# Mutating a nanobody against phosphoglycerate mutase

Target, phosphoglycerate mutase from Actinomycetaceae: MTEPATSSPATVTAPASDTNFAVETHDDGANRIVFVRHGQTDYNVERRFQGVIDRPLNTCGRKQAERAGEVLAKRVLSRSAQVGVSVASQTSNKVVIVCSPLSRASETAELMAGVFRAQGGDVEGPIVDERLIERNYGLFEGLTLPEAREKYPDLVDAWRQTGESGEASIEPSDVVGARVRDATFEAARQAPSDATVIVVAHGAAILRGLITCMGLNPLEFDAMRGLDNCHWSELVRVGGGGSGASGAPSFRLAAHNIGYREDVLGA

Starting nanobody (VHH): QLQLVESGGGLVQAGGSLRLSCTASGSVSFMGWFRQGPGKEREFVAYIFVRVGSTYYADSVKGRFTISRDNAKNTLYLQMNSLKSEDTAVYYCAAIGSSGEEGFVWGKGTRVTVSS

The two are predicted to dock like this:
């Protein structure tokens, strides 16, 4: 007695009458957003707080950026290269890349742009948006956790309990999320609807941005881990974004913390 | 070397208003205000991003404080309205210079005292 197929097709055909004319030819900007964390730096290896302090990619980080670019290009571009296929998401090789002003992120973005172009991508950017800068870690900038505990034990204890410390001059998570969302949604709104928007930024910034883009509060929602270096997460637009909520598009998380590693990609 | 000079601090009654100013000596990517109350470490108050003009505020000051910038004068402002005793602090201007390697560069601060 199996009835799952009967209920599934019936519900799919119901919503054509009242959900707006999704068949409108006018676009609302990009429907796909990919967040990429910058490649490795020496501060990552040393486990130092790395916020607004500007540290360059190391040799490993540059290799990560190139390899991530190769893998991500196959995900984004190769579907549009299929001959005769009218899959809308695969008919476009358009990519818009926006990035943080910090060198580790902007260099990751430049390396990825080069890889995308070499594989036939129509790349706009990288475009620097200063709102994509990393979370400011205040008094902890440049310190390892043991150094921060020695210098500011009470502030470290407070920060570890909630992830917040205004007293340590650490930027509030909701402020980080709001500025990353604003930069991301503006980039998506201005991009063609068939473009993929690539946002190259930082661990704390991307995490709070993802949470905020999904309509959640990063001060309250803590069920997601951050990205590894040169891993990415993907948001997809759902339903009547521009016609539904005034100025507030709706996105859902389609993939989280994906990247090049033998044990992750099934090499 | 980027230098930041604050001014406009003073004594004000609760419910009153005050405007702080900060002039930067060189190019900045964004600017902000932090404050340090008695017995506390510095805390975030507001940011402004120079090129895009976007502003962001701590919850404790939303609706009462307004950050703005005069690009021609390279000057950052903080308009503080409906002041409360909890707003008593030394207010620091902060900015990231063109390199960014040192994190925020800080001004010397300007004191605001809100009396009841």
């Amino acid at each position: 007695m199996t009835e799952p197929a009967t209920s599934s097709p019936a519900t799919v055909t119901a919503p054509a009458s009242d959900t707006n004319f999704a068949v409108e030819t006018h676009d609302d900007g990009a429907n796909r957003i990919v967040f990429v964390r910058h490649g490795q730096t020496d501060y990552n290896v040393e486990r130092r707080f790395q916020g607004v302090i500007d540290r360059p990619l190391n040799t490993c980080g540059r290799k990560q950026a190139e390899r991530a670019g190769e893998v991500l290009a196959k995900r984004v571009l190769s579907r549009s290269a299929q001959v005769g296929v009218s899959v809308a998401s695969q008919t476009s090789n358009k990519v818009v890349i926006v990035c943080s002003p910090l060198s580790r992120a902007s260099e990751t973005a430049e390396l990825m742009a080069g890889v995308f172009r070499a594989q036939g991508g129509d790349v706009e950017g990288p475009i620097v948006d200063e709102r994509l800068i990393e979370r400011n870690y205040g008094l902890f900038e440049g310190l390892t956790l043991p150094e921060a505990r020695e210098k500011y034990p009470d502030l470290v204890d407070a920060w570890r309990q909630t992830g917040e410390s205004g007293e340590a001059s650490i930027e509030p998570s909701d402020v980080v999320g709001a500025r990353v969302r604003d930069a991301t949604f503006e980039a998506a709104r201005q991009a063609p609807s068939d473009a993929t928007v690539i946002v190259v930024a930082h661990g704390a910034a991307i995490l709070r941005g993802l949470i905020t883009c999904m309509g959640l509060n990063p001060l309250e929602f803590d069920a997601m881990r951050g990205l590894d270096n040169c891993h990415w997460s993907e948001l997809v637009r759902v339903g009547g974004g521009g016609s539904g909520a005034s100025g507030a598009p709706s996105f859902r998380l389609a993939a989280h913390n994906i990247g090049y590693r033998e044990d992750v990609l099934g090499a | 070397q980027l230098q930041l000079v604050e001014s406009g601090g003073g004594l004000v009654q609760a419910g009153g208003s005050l405007r702080l100013s900060c002039t930067a000596s060189g190019s900045v990517s964004f600017m902000g205000w932090f404050r340090q109350g008695p017995g506390k470490e510095r805390e975030f108050v507001a940011y402004i991003f120079v090129r895009v003009g976007s502003t962001y505020y701590a919850d404790s000051v939303k609706g009462r404080f307004t950050i703005s910038r005069d690009n021609a004068k390279n000057t950052l402002y903080l308009q503080m309205n409906s002041l409360k005793s909890e707003d008593t602090a030394v207010y620091y201007c902060a900015a990231i210079g063109s390199s960014g390697e040192e994190g925020f560069v800080w001004g010397k601060g300007t004191r605001v005292t809100v009396s009841s």

Numbering is sequential along each chain, with no antibody scheme. Every structure here is a computed model, and every binding outcome is predicted from those models rather than measured.

The target site includes one helical patch at Glu130 and Arg131 and another carrying Val175, Ala178, Arg179 and Asp182. Its loops add the nonpolar Val52, Pro101, Leu102 and Ile133, along with the polar Asp54 and Asn136. Each candidate mutates the running best, initially the starting nanobody.

## 1. F49M and V52I

Binder Phe49 lies against target Glu130, Arg131 and Arg179, and binder Val52 also meets Arg131. Predicted binding is greatly reduced, so neither mutation is kept. The candidate has no reliable pose. Methionine may be a poor substitute for a flat ring among these long side chains, though the bulkier isoleucine could also be responsible.

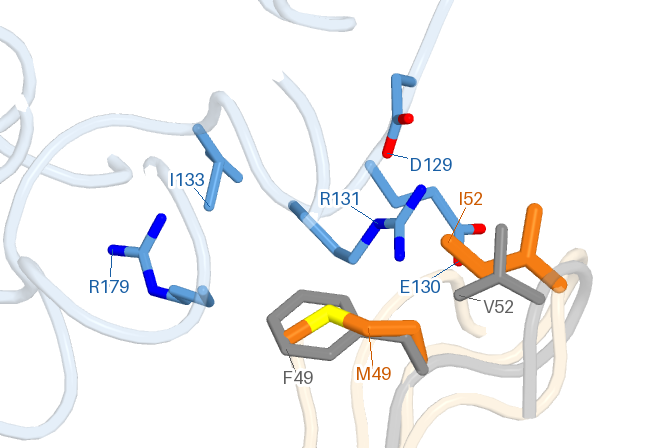
F49M and V52I near target Glu130, Arg131 and Arg179, with old side chains gray, new ones orange and target residues blue. These views use one predicted model apiece and draw its polar contacts as dashes; the description keeps to bonds found in a majority of the models.

## 2. Y56T and G103T

Binder Tyr56 rests on target Ala178 and Arg179 and hydrogen bonds to Asp182, while binder Gly103 grazes target Val52. This is a far poorer predicted binder and is dropped. No convincing complex emerges, plausibly because threonine is too short to cover the helix and reach Asp182. G103T may contribute too.

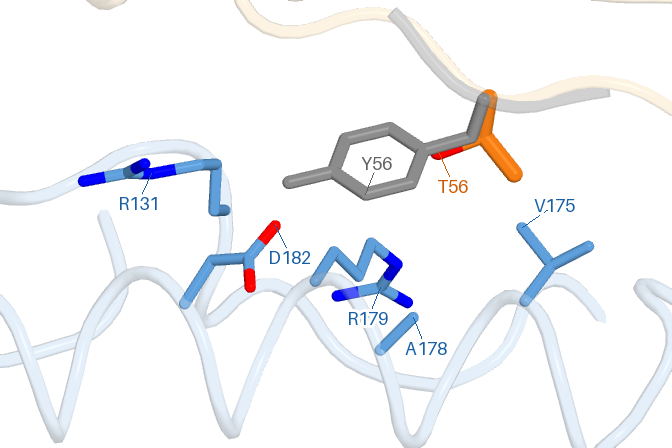
Y56T overlaid on the earlier pose, beside target Ala178, Arg179 and Asp182.

## 3. G100L

Binder Gly100 only brushes target Val52 and Asp54. Predicted binding is essentially unchanged, and the starting design remains the running best. Leucine does reach target Asp54, Pro101 and Leu102, so added contact does not guarantee a gain.

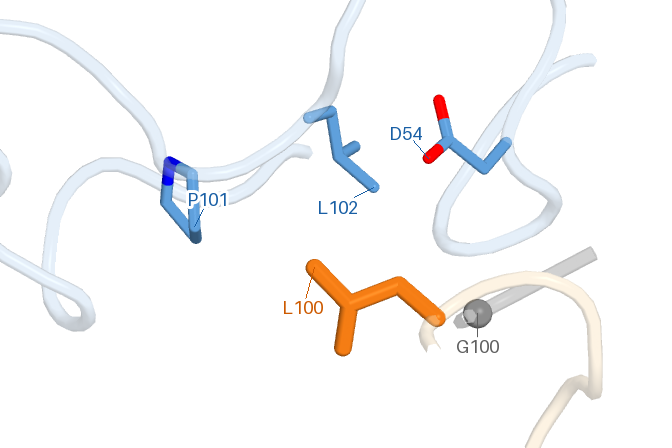
G100L with target Asp54, Pro101 and Leu102.

## 4. R51Y and Y56L

Binder Arg51 engages target Glu130 through packing, a salt bridge and a backbone hydrogen bond. Binder Tyr56 spans target Ala178, Arg179 and Asp182. The calculation strongly disfavors the pair, which is discarded. The nanobody's placement becomes uncertain. Leucine lacks both the ring and the hydroxyl of tyrosine, a likely cost, though R51Y cannot be cleared.

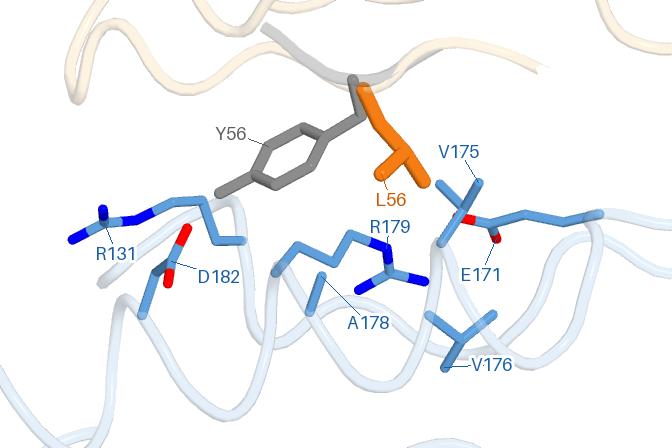
Y56L placed on the earlier pose, near target Ala178, Arg179 and Asp182.

## 5. R51K and V52S

Binder Arg51 pairs with target Glu130, and binder Val52 leans on target Arg131. Predicted binding is improved, making this the running best. Lys51 keeps the backbone hydrogen bond without the salt bridge, which is apparently dispensable. Ser52 still touches Arg131, and a small polar residue may suit this charged patch better, although either mutation could supply the gain.

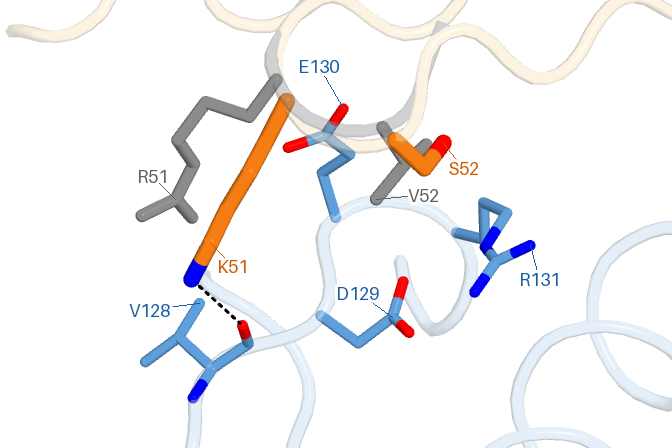
R51K and V52S beside target Glu130 and Arg131.

## 6. F49A and Y56K

Binder Phe49 covers target Glu130, Arg131 and Arg179, while binder Tyr56 contacts Val175, Ala178, Arg179 and Asp182. Replacing both is predicted to be very harmful, so the rings stay. There is no dependable pose to inspect. Alanine probably leaves a gap, and lysine would bring positive charge near target Arg179.

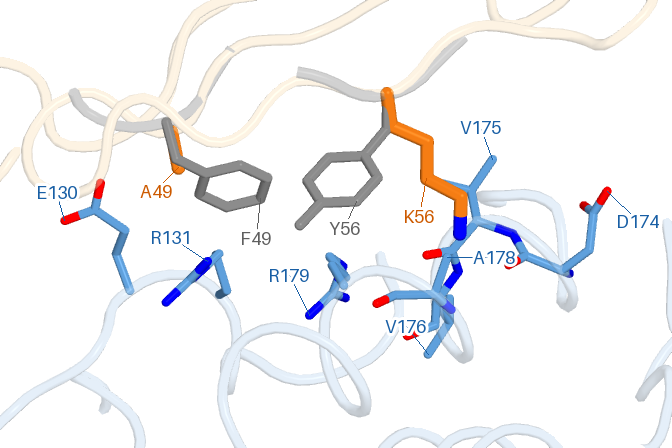
F49A and Y56K superimposed on the earlier pose, with target Glu130, Arg131, Ala178 and Arg179.

## 7. S29I and G100L

Binder Ser29 just reaches target Glu130, and binder Gly100 skims target Asp54. The candidate is a better predicted binder, and both mutations carry forward. Ile29 settles against target Pro101 and Glu130, whereas Leu100 makes only slight contact with Asp54 and Pro101. Since G100L alone was neutral, Ile29 is the likelier contributor, though that comparison comes from an earlier background.

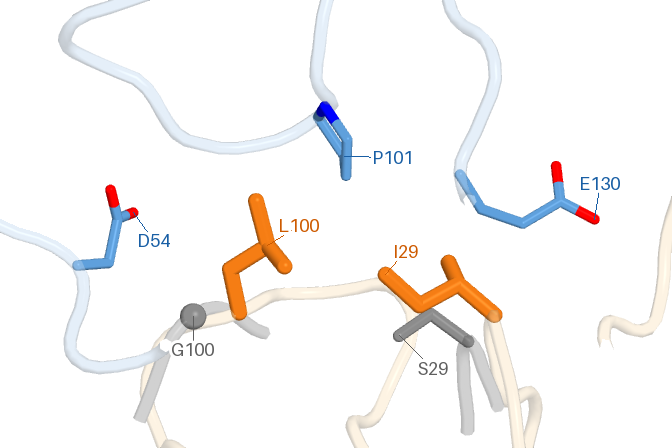
S29I and G100L with target Asp54, Pro101 and Glu130.

## 8. F104L

In the running best, binder Phe104 has only glancing contact with target Val52 and Asn136. This single mutation is predicted to be helpful and is kept. Leu104 touches the same residues just as lightly, so the contacts do not explain the gain.

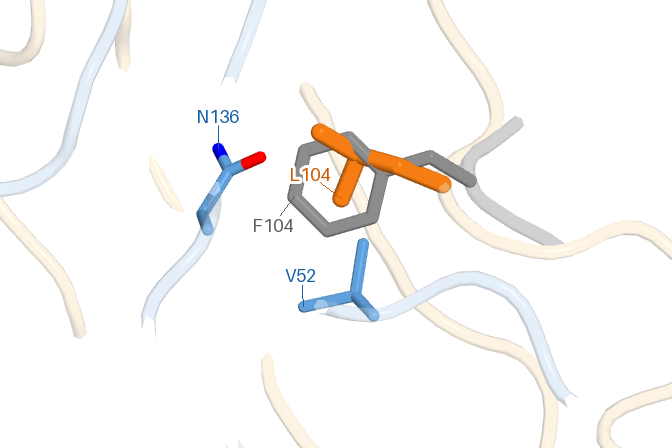
F104L beside target Val52 and Asn136.

## 9. S52V and L100G

Both mutations restore starting residues. Binder Ser52 sits against target Arg131, and binder Leu100 now rests on target Pro101. Predicted binding is weaker, so the running best stands. Binder Val52 gains a backbone hydrogen bond to target Glu130, and Gly100 gains one to Asp54. These apparently fail to make up for serine's polarity, leucine's packing, or both.

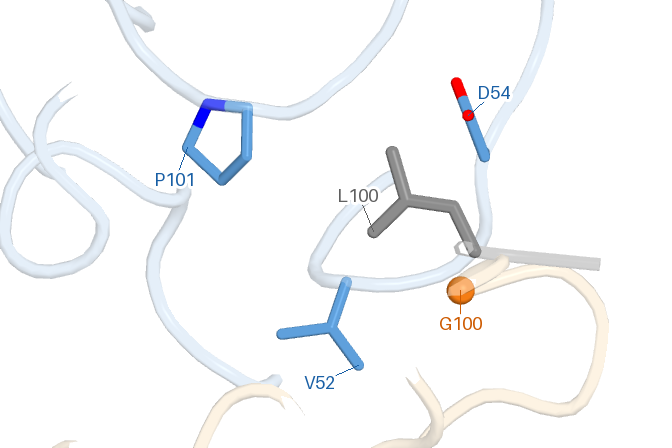
L100G near target Val52, Asp54 and Pro101.

## 10. Y56T and L100G

Binder Tyr56 lies along target Ala178, Arg179 and Asp182, hydrogen bonding to the last, and binder Leu100 meets target Pro101. Predicted binding is far weaker, and the candidate is set aside. It cannot be placed with confidence. Candidate 9 kept a pose despite L100G, which points to the lost tyrosine as the main problem.

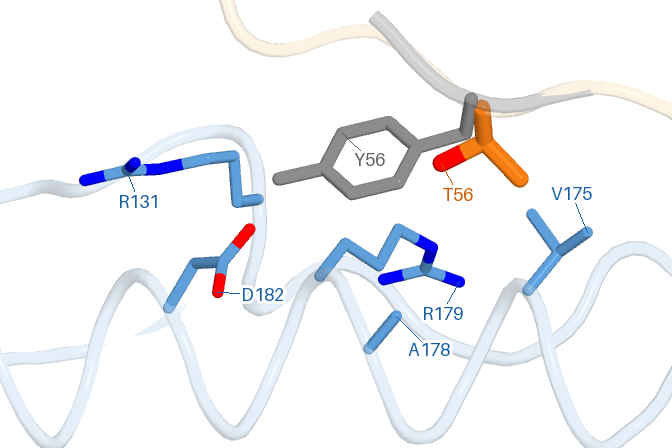
Y56T mapped onto the earlier pose, with target Ala178, Arg179 and Asp182.

## 11. S52D and I96F

Binder Ser52 contacts target Arg131, and binder Ile96 contacts target Val52. The pair is predicted to be harmless but brings no clear gain and is not kept.

Asp52 forms a salt bridge with Arg131 but also approaches the negative target Glu186. Phe96 touches target Val52 and Ile133. Elsewhere, binder Phe34 picks up target Ser169, and binder Tyr47 hydrogen bonds to target Asn136. Charge repulsion may offset these additions.

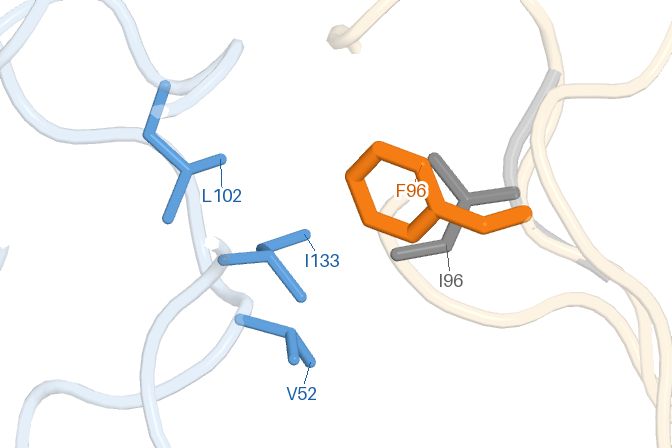
I96F among target Val52, Leu102 and Ile133.

## 12. V28T and F30M

Neither binder Val28 nor Phe30 keeps a consistent target contact in the running best, although Phe30 meets target Ile133 in the starting design. The calculation favors the pair, and both carry forward. Thr28 and Met30 also lack lasting contacts, leaving the gain unexplained. An effect on the binder loop's shape is one possibility.

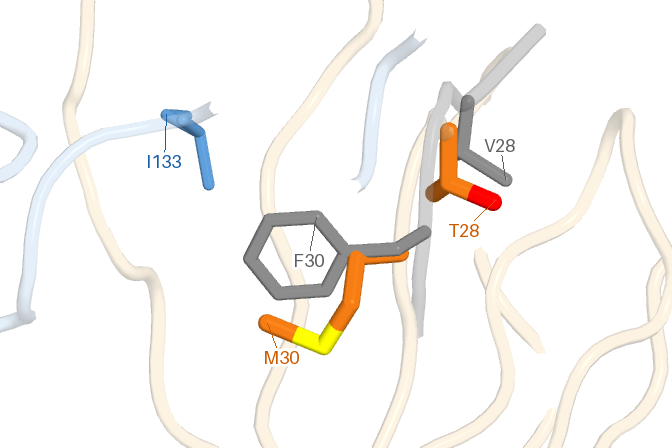
V28T and F30M, shown with target Ile133.

## 13. I29Y and S52I

Binder Ile29 rests against target Glu130, and binder Ser52 against target Arg131. Predicted binding is sharply reduced, so both mutations are dropped. Yet Tyr29 touches target Pro101 and Glu130, while Ile52 keeps Arg131 and adds packing and a backbone hydrogen bond to Glu130. The contacts do not account for the loss, though extra bulk may shield these charged groups from water without compensation.

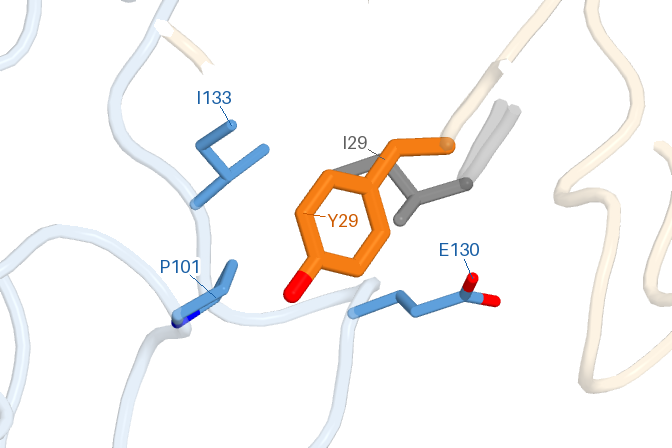
I29Y near target Pro101, Glu130 and Ile133.

## 14. V50T and Y56R

Binder Val50 has marginal contact with target Glu130, while binder Tyr56 holds its place on target Ala178, Arg179 and Asp182. The result is a much poorer predicted binder and is not kept. No trustworthy pose results. Arginine could in principle pair with Asp182, but it may be repelled by Arg179 and fit the helix less well than tyrosine. The effect of V50T cannot be separated out.

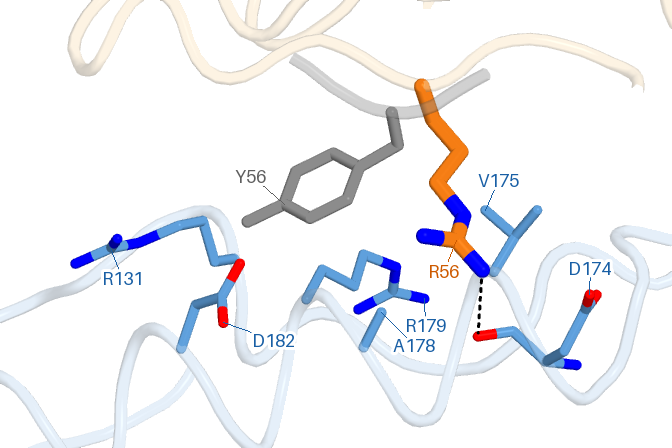
Y56R set onto the earlier pose, beside target Ala178, Arg179 and Asp182.

## What this target wants

The best design overall is candidate 12: QLQLVESGGGLVQAGGSLRLSCTASGSTIMMGWFRQGPGKEREFVAYIFVKSGSTYYADSVKGRFTISRDNAKNTLYLQMNSLKSEDTAVYYCAAIGSSLEEGLVWGKGTRVTVSS

It carries V28T, S29I, F30M, R51K, V52S, G100L and F104L. Its predicted binding is far stronger than the starting design's, and its interface is modeled with confidence.

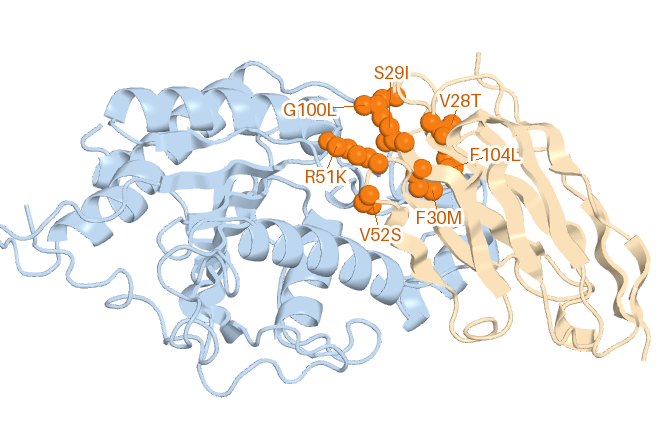
The final complex, with the target pale blue, the binder pale orange and side chains that differ from the start as orange spheres.

The predictions favor keeping the binder's aromatic residues on the target helices: Tyr56 across Ala178 and Arg179 with its hydrogen bond to Asp182, and Phe49 against Glu130, Arg131 and Arg179. Every candidate replacing either fares far worse, though each has a second mutation. Binder Phe44 and Tyr47 pack around target Val175, and binder Ser54 hydrogen bonds to Arg131, but these positions are untested.

Near target Glu130 and Arg131, the favored combination is binder Lys51, bonding through the backbone, with a small, polar Ser52. Toward the target loops, the predictions favor medium-sized aliphatic side chains on the binder: Ile29 together with Leu100, and Leu104, the only gain traced to a single mutation. Thr28 and Met30 are favored as a pair, perhaps indirectly.

On this evidence, avoid losing the rings at binder positions 49 and 56, and be wary of isoleucine at 52 or tyrosine at 29. Avoid judging by added contacts alone, since several candidates gain them without any improvement in predicted binding.